A binder for this site on small ribosomal subunit protein uS9, from Geotalea uraniireducens, had to suit two kinds of surface at once. The target's strands displayed aromatic and aliphatic side chains among charged ones, while a long loop region carried many lysines and arginines, interrupted by a few aromatic rings. The chemical problem was to cover the nonpolar patches without stranding those positive charges away from water or a suitable partner.

The target sequence was: MAAASFYGTGKRKSSIARVWLKPGTGVITVNHKTLDEYFGRETSKMVVKQPLELTENMGKFDIYVTVCGGGDSGQAGAIKHGITKALLEVDAALRGTLKKAGFVTRDSRIKERKKYGKKAARASFQFSKR

The starting design, a helical minibinder of 88 residues, was: GPEEEHSVENMSEEERRRWVVSILEDLYEDDGAELLSDEQVSFLLRFLKTDEAFDEFMRLLTSEEGREEFYEGFYEQFEEDQRRRRRQ

Here is the predicted structure of the unmutated complex.
Amino acid sequence: MAAASFYGTGKRKSSIARVWLKPGTGVITVNHKTLDEYFGRETSKMVVKQPLELTENMGKFDIYVTVCGGGDSGQAGAIKHGITKALLEVDAALRGTLKKAGFVTRDSRIKERKKYGKKAARASFQFSKR
Amino acid sequence: GPEEEHSVENMSEEERRRWVVSILEDLYEDDGAELLSDEQVSFLLRFLKTDEAFDEFMRLLTSEEGREEFYEGFYEQFEEDQRRRRRQ
Repeated sequence: MAAASFYGTGKRKSSIARVWLKPGTGVITVNHKTLDEYFGRETSKMVVKQPLELTENMGKFDIYVTVCGGGDSGQAGAIKHGITKALLEVDAALRGTLKKAGFVTRDSRIKERKKYGKKAARASFQFSKR
Repeated sequence: GPEEEHSVENMSEEERRRWVVSILEDLYEDDGAELLSDEQVSFLLRFLKTDEAFDEFMRLLTSEEGREEFYEGFYEQFEEDQRRRRRQ
């Protein structure tokens, strides 16, 4: 039986996280460092672990994260959000528990839509094909 | 590149698509950005094949200015690609 991989992305303020979960032994890697190496603050590490602790999944998954933008607390929140979404891919039955704790929330109401992408004279963005 | 289990270069297009769609959905929900069509996502994925490209993509999206640059440039490049395809 092939091991499954589960995906999530999270966002908190100016922070965006990309999360990959797979069955494992509890290793959490953030931007090529261990969780302890990446976050100096204990509260940030606790925030990242919250969805795993809540669902009794500590030690069951290896988690790989890349995160950018914002500061320490924003990044921890983005990772928490991403892990939560990935756990819903693992087991949709967890939704009730995670939602009751406020981790799933879609409570960001958008007052008005932003209209990106209007035509402009400058063509400033392009990814490299390399 | 280095041999890493969690490298974008070792992911299928479908796996990379899941990440890209998830990021775009977050922008839709939090920042009000428009969602991209399946065809637009497929076009974007042609440029997101390395860790460096994904990192740049994510970093660009962390600010309002970067989001504006991304979408303006993306739509322009997508439309040009569509014109090129129609000549064929």

All structures and binding changes here came from computer predictions, and none was measured. Each mutant was made from, and compared with, the best design up to that point, called the baseline.

## Mutant 1: p.Asp31Glu

Versus the starting baseline, p.Asp31Glu was predicted to bind better. Asp31, in the binder's second helix, had formed a salt bridge with target Lys11. Glutamate kept that bridge, packed against the lysine and added a backbone hydrogen bond to target Lys114, although binder Arg67 lost contact with target Tyr116. The extra methylene probably let the same charge reach its partner more comfortably. The substitution was carried forward.

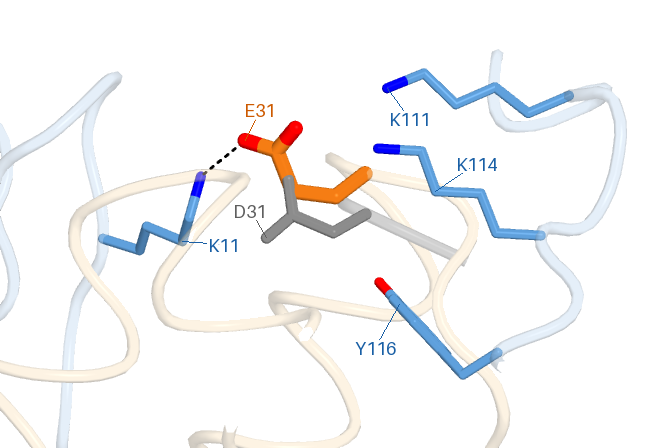
The p.Asp31Glu site, with the old side chain in gray, the new one in orange, and target Lys11, Lys111, Lys114 and Tyr116 in blue. The close-ups each come from a single predicted structure, whose polar contacts are dashed; the text follows the consensus of the predictions, so the two can differ.

## Mutant 2: p.Tyr28Lys

The thing to know about p.Tyr28Lys was that it greatly weakened the predicted interaction. Tyr28, in the binder's second helix, had rested against target Arg113 and made a backbone hydrogen bond to it. The mutant could not be placed reliably on the target. An aromatic ring can lie against arginine, whereas lysine presumably introduced repulsion.

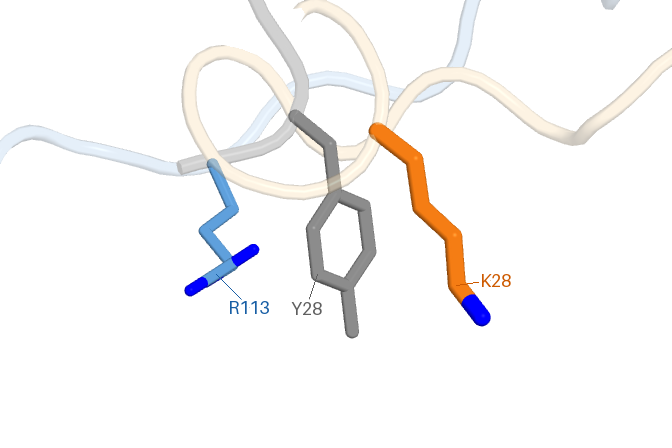
The p.Tyr28Lys substitution beside target Arg113.

## Mutant 3: p.Val8Tyr

Judged against the baseline, p.Val8Tyr conferred sharply diminished binding in the model. Val8, in a binder loop, had only grazed target Arg18 and Trp20, yet tyrosine left no trustworthy bound arrangement. Such faint contacts did not explain the loss, though the loop may have needed a compact nonpolar residue to hold its shape.

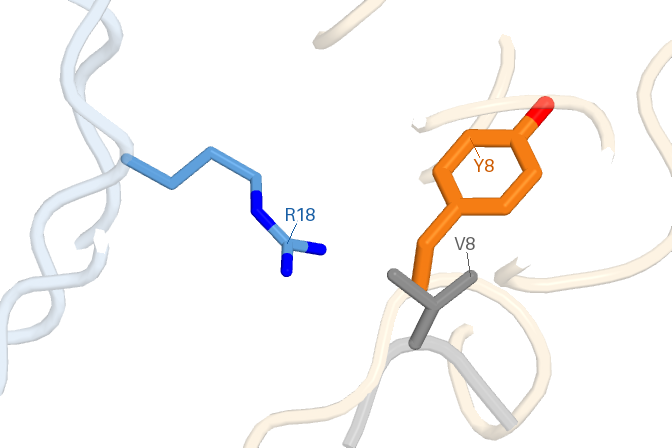
The p.Val8Tyr substitution with target Arg18.

## Mutant 4: p.Glu34Pro

Our calculations indicated that p.Glu34Pro favored complex formation. Glu34, in the loop after the binder's second helix, had merely brushed target Lys114, Lys115 and Tyr116, whereas proline packed against Tyr116. Proline pairs well with aromatic rings and restricts the backbone, and either property could have helped. The gain came even though binder Glu31 lost its backbone hydrogen bond to target Lys114 and binder Phe70 left target Phe125. This mutant became the baseline.

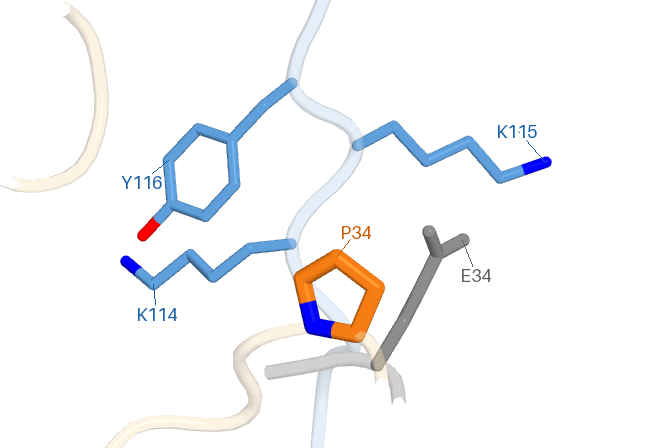
The p.Glu34Pro substitution with target Lys114, Lys115 and Tyr116.

## Mutant 5: p.Glu31Ser

For predicted binding, p.Glu31Ser was highly unfavorable. Binder Glu31 had supplied both packing and a salt bridge to target Lys11, and with serine the model found no convincing complex. Serine is short and neutral, so this result and the earlier gain over aspartate suggested that both charge and reach mattered.

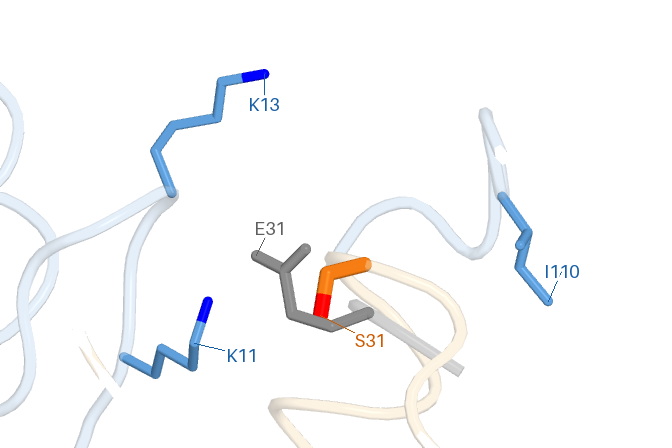
The p.Glu31Ser substitution with target Lys11, Lys13 and Ile110.

## Mutant 6: p.Val8Glu

Versus the baseline, p.Val8Glu was predicted to bind far worse. Binder Val8 had lain at the fringe of target Arg18 and Trp20, where an acid might seem a natural partner for the arginine, but the mutant's placement was uncertain. Since tyrosine had also fared badly, valine's small, branched, nonpolar shape seemed the likelier requirement.

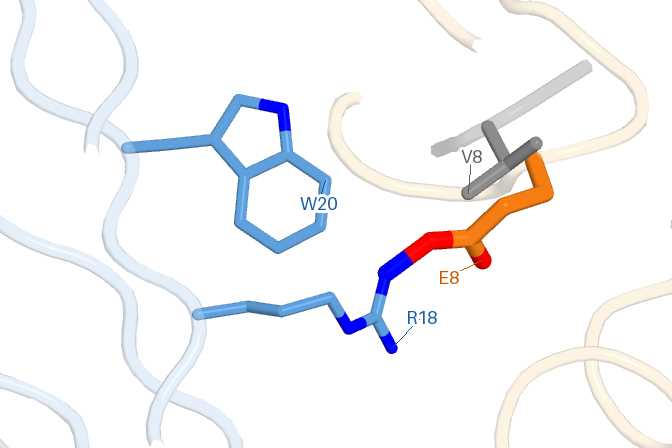
The p.Val8Glu substitution with target Arg18 and Trp20.

## Mutant 7: p.Phe57Ile

The main point about p.Phe57Ile was that it severely weakened the modelled interaction. Phe57, in the binder's fourth helix, had packed against target Phe127, and isoleucine gave no dependable structure of the complex. Hydrophobicity alone was apparently insufficient, perhaps because a branched side chain could not reproduce the fit of two aromatic rings.

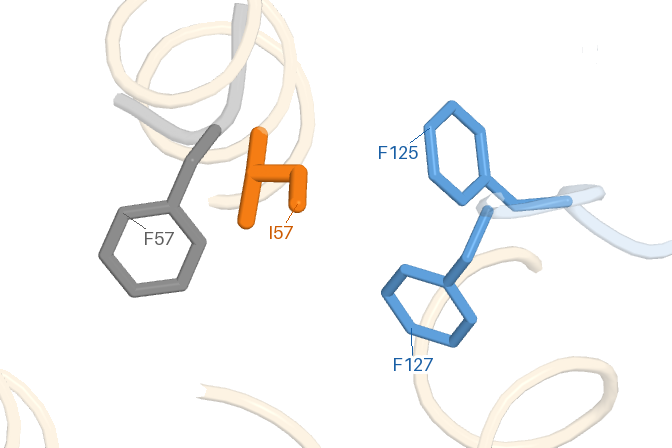
The p.Phe57Ile substitution with target Phe125 and Phe127.

## Mutant 8: p.His6Val

Judged against the baseline, p.His6Val conferred much poorer predicted binding. His6, in the binder's first helix, had nestled against target Trp20 and Tyr64. With valine, the binding geometry was left unresolved. The flat imidazole probably suited this aromatic patch, while valine offered less reach and is less at home in a helix.

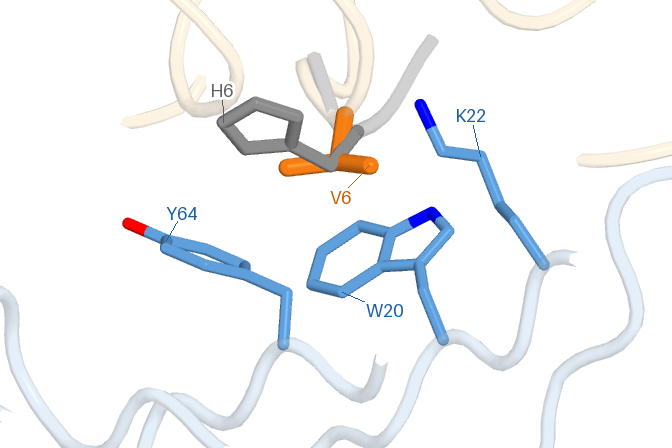
The p.His6Val substitution with target Trp20, Lys22 and Tyr64.

## Mutant 9: p.Glu64Arg

Our calculations indicated that p.Glu64Arg disfavored complex formation. Glu64, in the binder's fifth helix, had packed against target Tyr116 and hydrogen-bonded to it, but arginine found no lasting partner. Binder Tyr28 also lost its packing with target Arg113, and binder Gly32 its backbone hydrogen bond with target Lys114. Reversing the charge plausibly pushed this basic loop away.

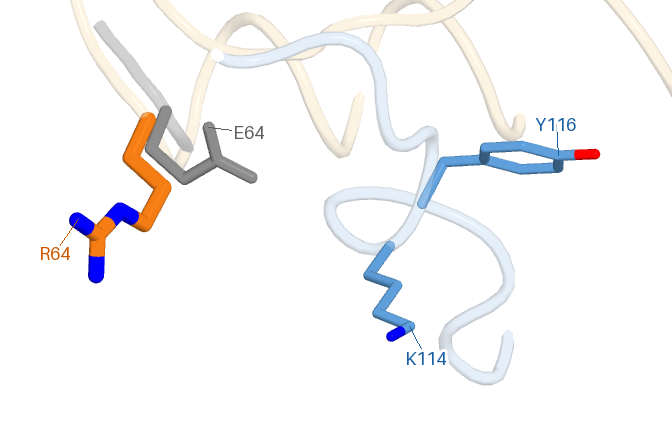
The p.Glu64Arg substitution with target Lys114 and Tyr116.

## Mutant 10: p.Trp19Met

The computed effect of p.Trp19Met on binding was favorable. Trp19, in the binder's second helix, had covered target Tyr7, Gly8, Thr9, Arg18 and Trp20 and hydrogen-bonded to the Gly8 backbone. Methionine retained only the packing with Tyr7, Arg18 and Trp20.

Elsewhere, binder Met11 and Glu15 left target Tyr7, and binder Ser22 lost a hydrogen bond to target Lys85. In exchange, binder Pro2 met target Tyr64, and binder Glu3 gained packing and a hydrogen bond with target His32. The slimmer, flexible side chain may have allowed the first helix to settle against the target. The substitution was kept.

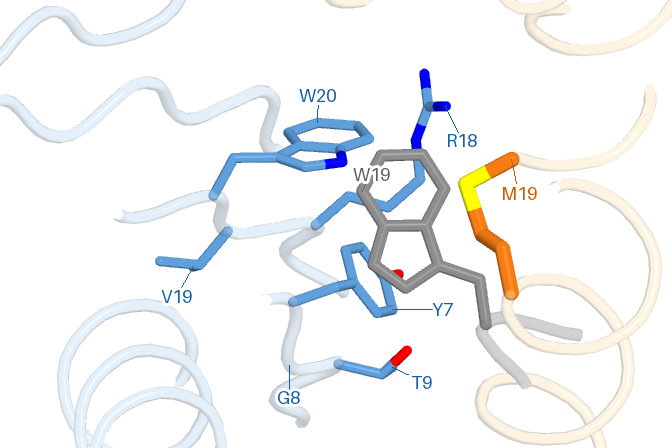
The p.Trp19Met substitution with target Tyr7, Gly8, Thr9, Arg18, Val19 and Trp20.

## Mutant 11: p.Phe54Gln

Versus the baseline, p.Phe54Gln was expected to bind worse. Phe54, in the binder's fourth helix, had lain against target Arg18, which glutamine scarcely reached. Binder Met19 also lost contact with that arginine, and gains elsewhere, including a salt bridge from binder Asp26 to target Arg106, did not compensate. The arginine's planar guanidinium group probably preferred a ring as its neighbor.

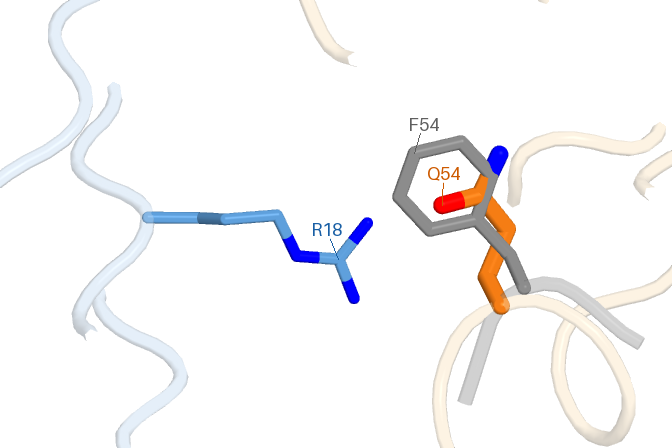
The p.Phe54Gln substitution beside target Arg18.

## Mutant 12: p.Glu76Asp

The thing to know about p.Glu76Asp was that it left the predicted interaction about the same. Glu76, in the binder's fifth helix, had lacked a consistent target partner, and aspartate only skimmed target Lys118. Other contacts came and went, but side-chain length seemed to matter little at this peripheral position. The baseline kept glutamate.

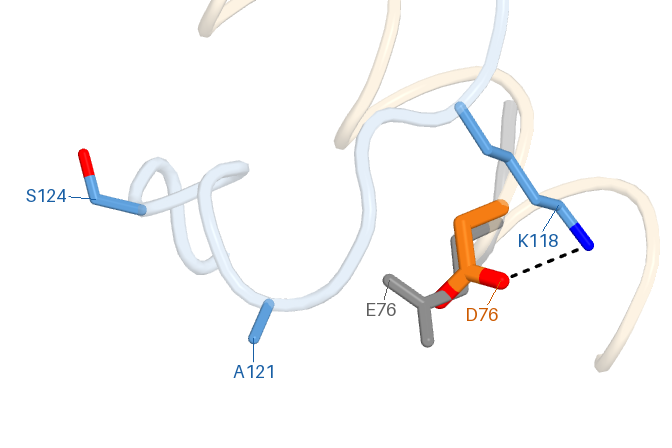
The p.Glu76Asp substitution with target Lys118, Ala121 and Ser124.

## Mutant 13: p.Met11Phe

Judged against the baseline, p.Met11Phe conferred greatly diminished binding in the model. Both side chains packed against target Trp20 from a binder loop. However, binder Met19 lost target Arg18, and binder Ser22 and Asp26 both lost target Thr9, while binder Glu64 gained packing with target Tyr116. The rigid ring may have preserved its own contact while displacing the second helix.

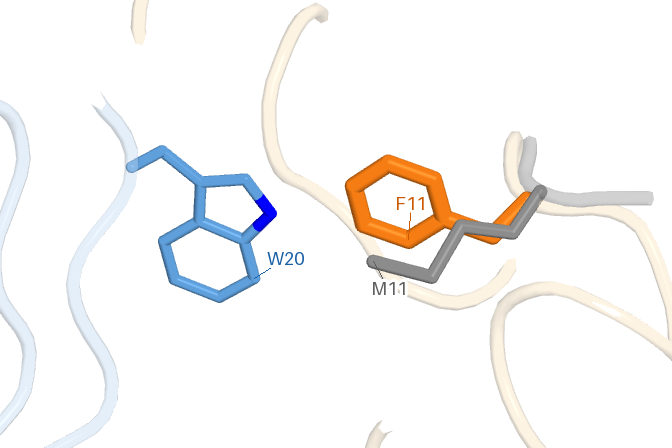
The p.Met11Phe substitution beside target Trp20.

## Mutant 14: p.Glu31Tyr

Our calculations indicated that p.Glu31Tyr strongly disfavored complex formation. The substitution removed the binder glutamate that had packed and paired with target Lys11, and no credible docking emerged. Tyrosine had length but no negative charge. Alongside aspartate and serine, it supported the inference that this position needed both.

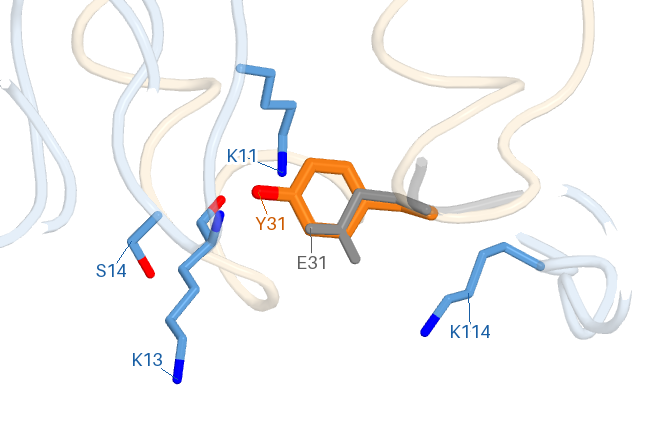
The p.Glu31Tyr mutant overlaid on the baseline's pose, with target Lys11, Lys13, Ser14 and Lys114.

## Mutant 15: p.Leu27Arg

For predicted binding, p.Leu27Arg was very unfavorable. Leu27, in the binder's second helix, had packed against target Lys11. Arginine did too, and also reached target Ile16, but binder Ile23 and Glu31 lost their packing with target Thr9 and Lys11, respectively. Binder Glu64 also lost its hydrogen bond to target Tyr116. A positive charge beside the lysine probably cost more than the added contact returned.

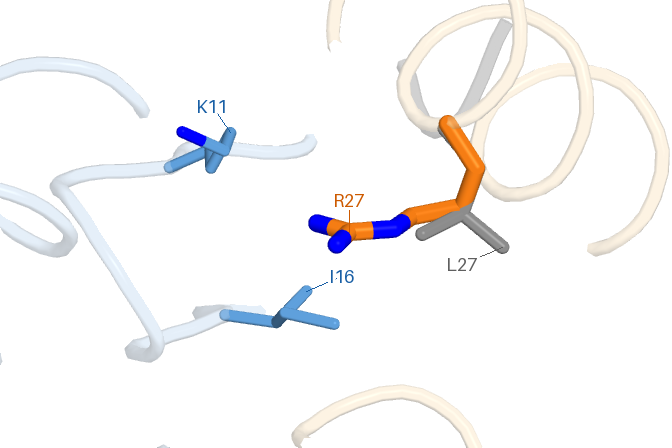
The p.Leu27Arg substitution with target Lys11 and Ile16.

## Mutant 16: p.Asp55Leu

Versus the baseline, p.Asp55Leu was predicted to bind worse. Asp55, in the binder's fourth helix, had formed a salt bridge with target Arg18, whereas leucine made no persistent target contact. New contacts from binder Asp26 and Asp30 to target Arg106 did not offset the change, suggesting that charge pairing with Arg18 was useful.

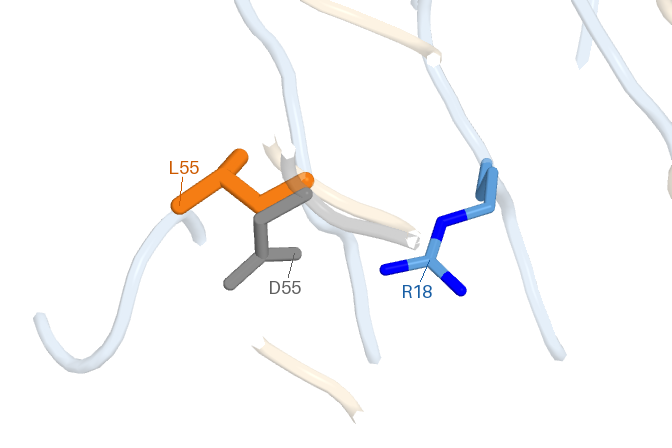
The p.Asp55Leu substitution beside target Arg18.

## Mutant 17: p.Phe70Val

The main point about p.Phe70Val was that it left the modelled interaction essentially unchanged. Phe70, in the binder's fifth helix, packed against target Phe125 in this baseline, and valine hardly reached it. A new salt bridge between binder Glu68 and target Lys119 may have balanced this loss and others at target Tyr116 and Phe127. The substitution was not kept.

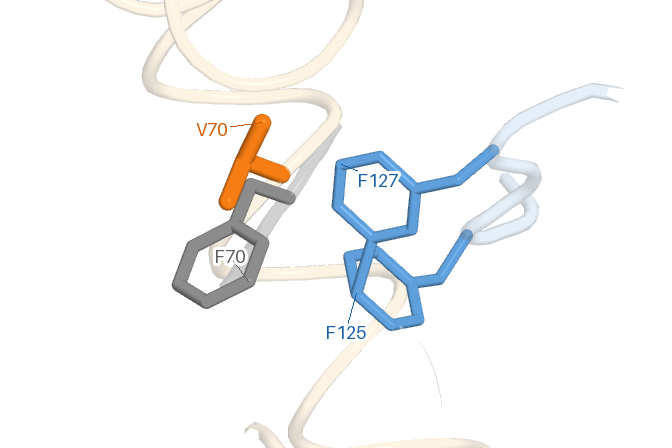
The p.Phe70Val substitution with target Phe125 and Phe127.

## Mutant 18: p.Asp26Val

Judged against the baseline, p.Asp26Val conferred improved predicted binding. Asp26, in the binder's second helix, had touched target Thr9 and formed a salt bridge with target Lys85. Valine gave up the bridge but packed against both target Thr9 and Lys11, while binder Glu31 gained a salt bridge to target Lys114. The threonine's methyl group and the lysine's hydrocarbon stem probably made this spot suit a nonpolar residue. This mutant became the baseline.

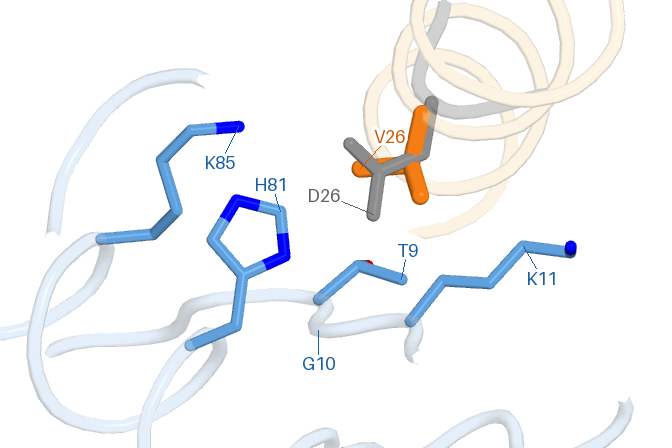
The p.Asp26Val substitution with target Thr9, Gly10, Lys11, His81 and Lys85.

## Mutant 19: p.Phe54His

Our calculations indicated that p.Phe54His was roughly neutral toward complex formation. Like binder Phe54, histidine packed against target Arg18, and it added a hydrogen bond. Meanwhile, binder Met19 lost that arginine, and binder Glu69 lost its backbone hydrogen bond with target Phe125. Given the poorer result with glutamine, a flat ring seemed to be the useful feature. The baseline retained phenylalanine.

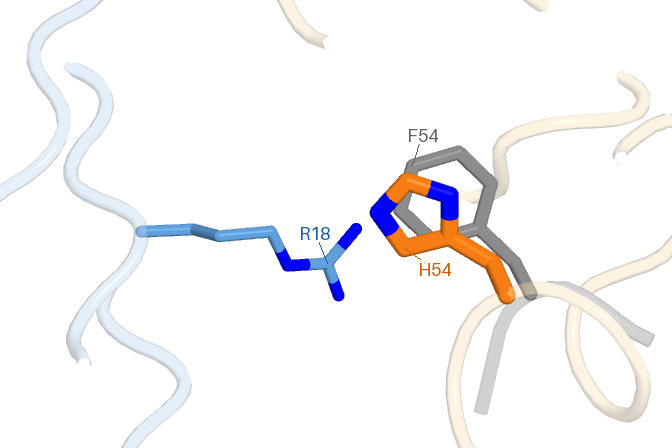
The p.Phe54His substitution beside target Arg18.

## The resulting design

The best design combined p.Trp19Met, p.Asp26Val, p.Asp31Glu and p.Glu34Pro. It was predicted to bind far better than the start, with a confidently modelled interface.

Its sequence was: GPEEEHSVENMSEEERRRMVVSILEVLYEDEGAPLLSDEQVSFLLRFLKTDEAFDEFMRLLTSEEGREEFYEGFYEQFEEDQRRRRRQ

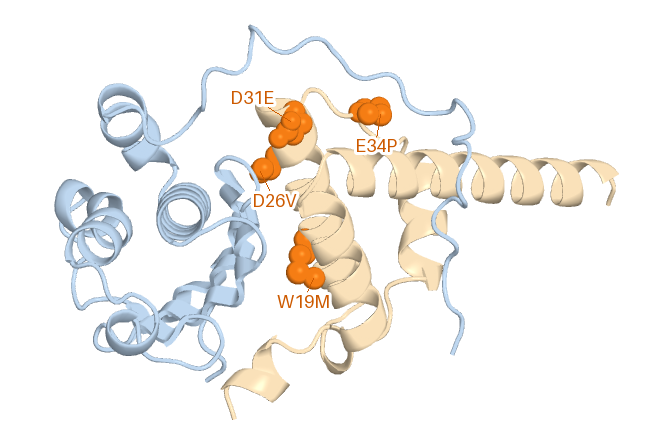
The whole final complex, with the target in pale blue, the binder in pale orange and the side chains that differ from the start as orange spheres.

Around target Thr9 and Lys11, the predictions favored nonpolar packing beside a well-placed acid: valine at binder position 26, leucine at 27 and glutamate at 31. Across target Tyr7, Arg18, Trp20 and Tyr64, they favored flexible methionines at binder positions 11 and 19, histidine at 6, compact valine at 8, a flat ring at 54 and an acid at 55. Along the target's long basic loop, the preferred binder residues were Tyr28 against target Arg113, Pro34 and Glu64 against target Tyr116, and Phe57 near target Phe127. Binder positions 70 and 76 tolerated the one change tried at each.

The predictions argued against positive charges at binder positions 27, 28 and 64, bulky aromatics at 8, 11 and 19, and removal of the rings at 6, 28, 54 and 57 or the acids at 31 and 55. Negative charge was no general remedy for this basic target, since acids fared worse than nonpolar residues at binder positions 8, 26 and 34. The favored binder paired selected target charges with acids and covered the neighboring rings and hydrocarbon stems with side chains of matching shape.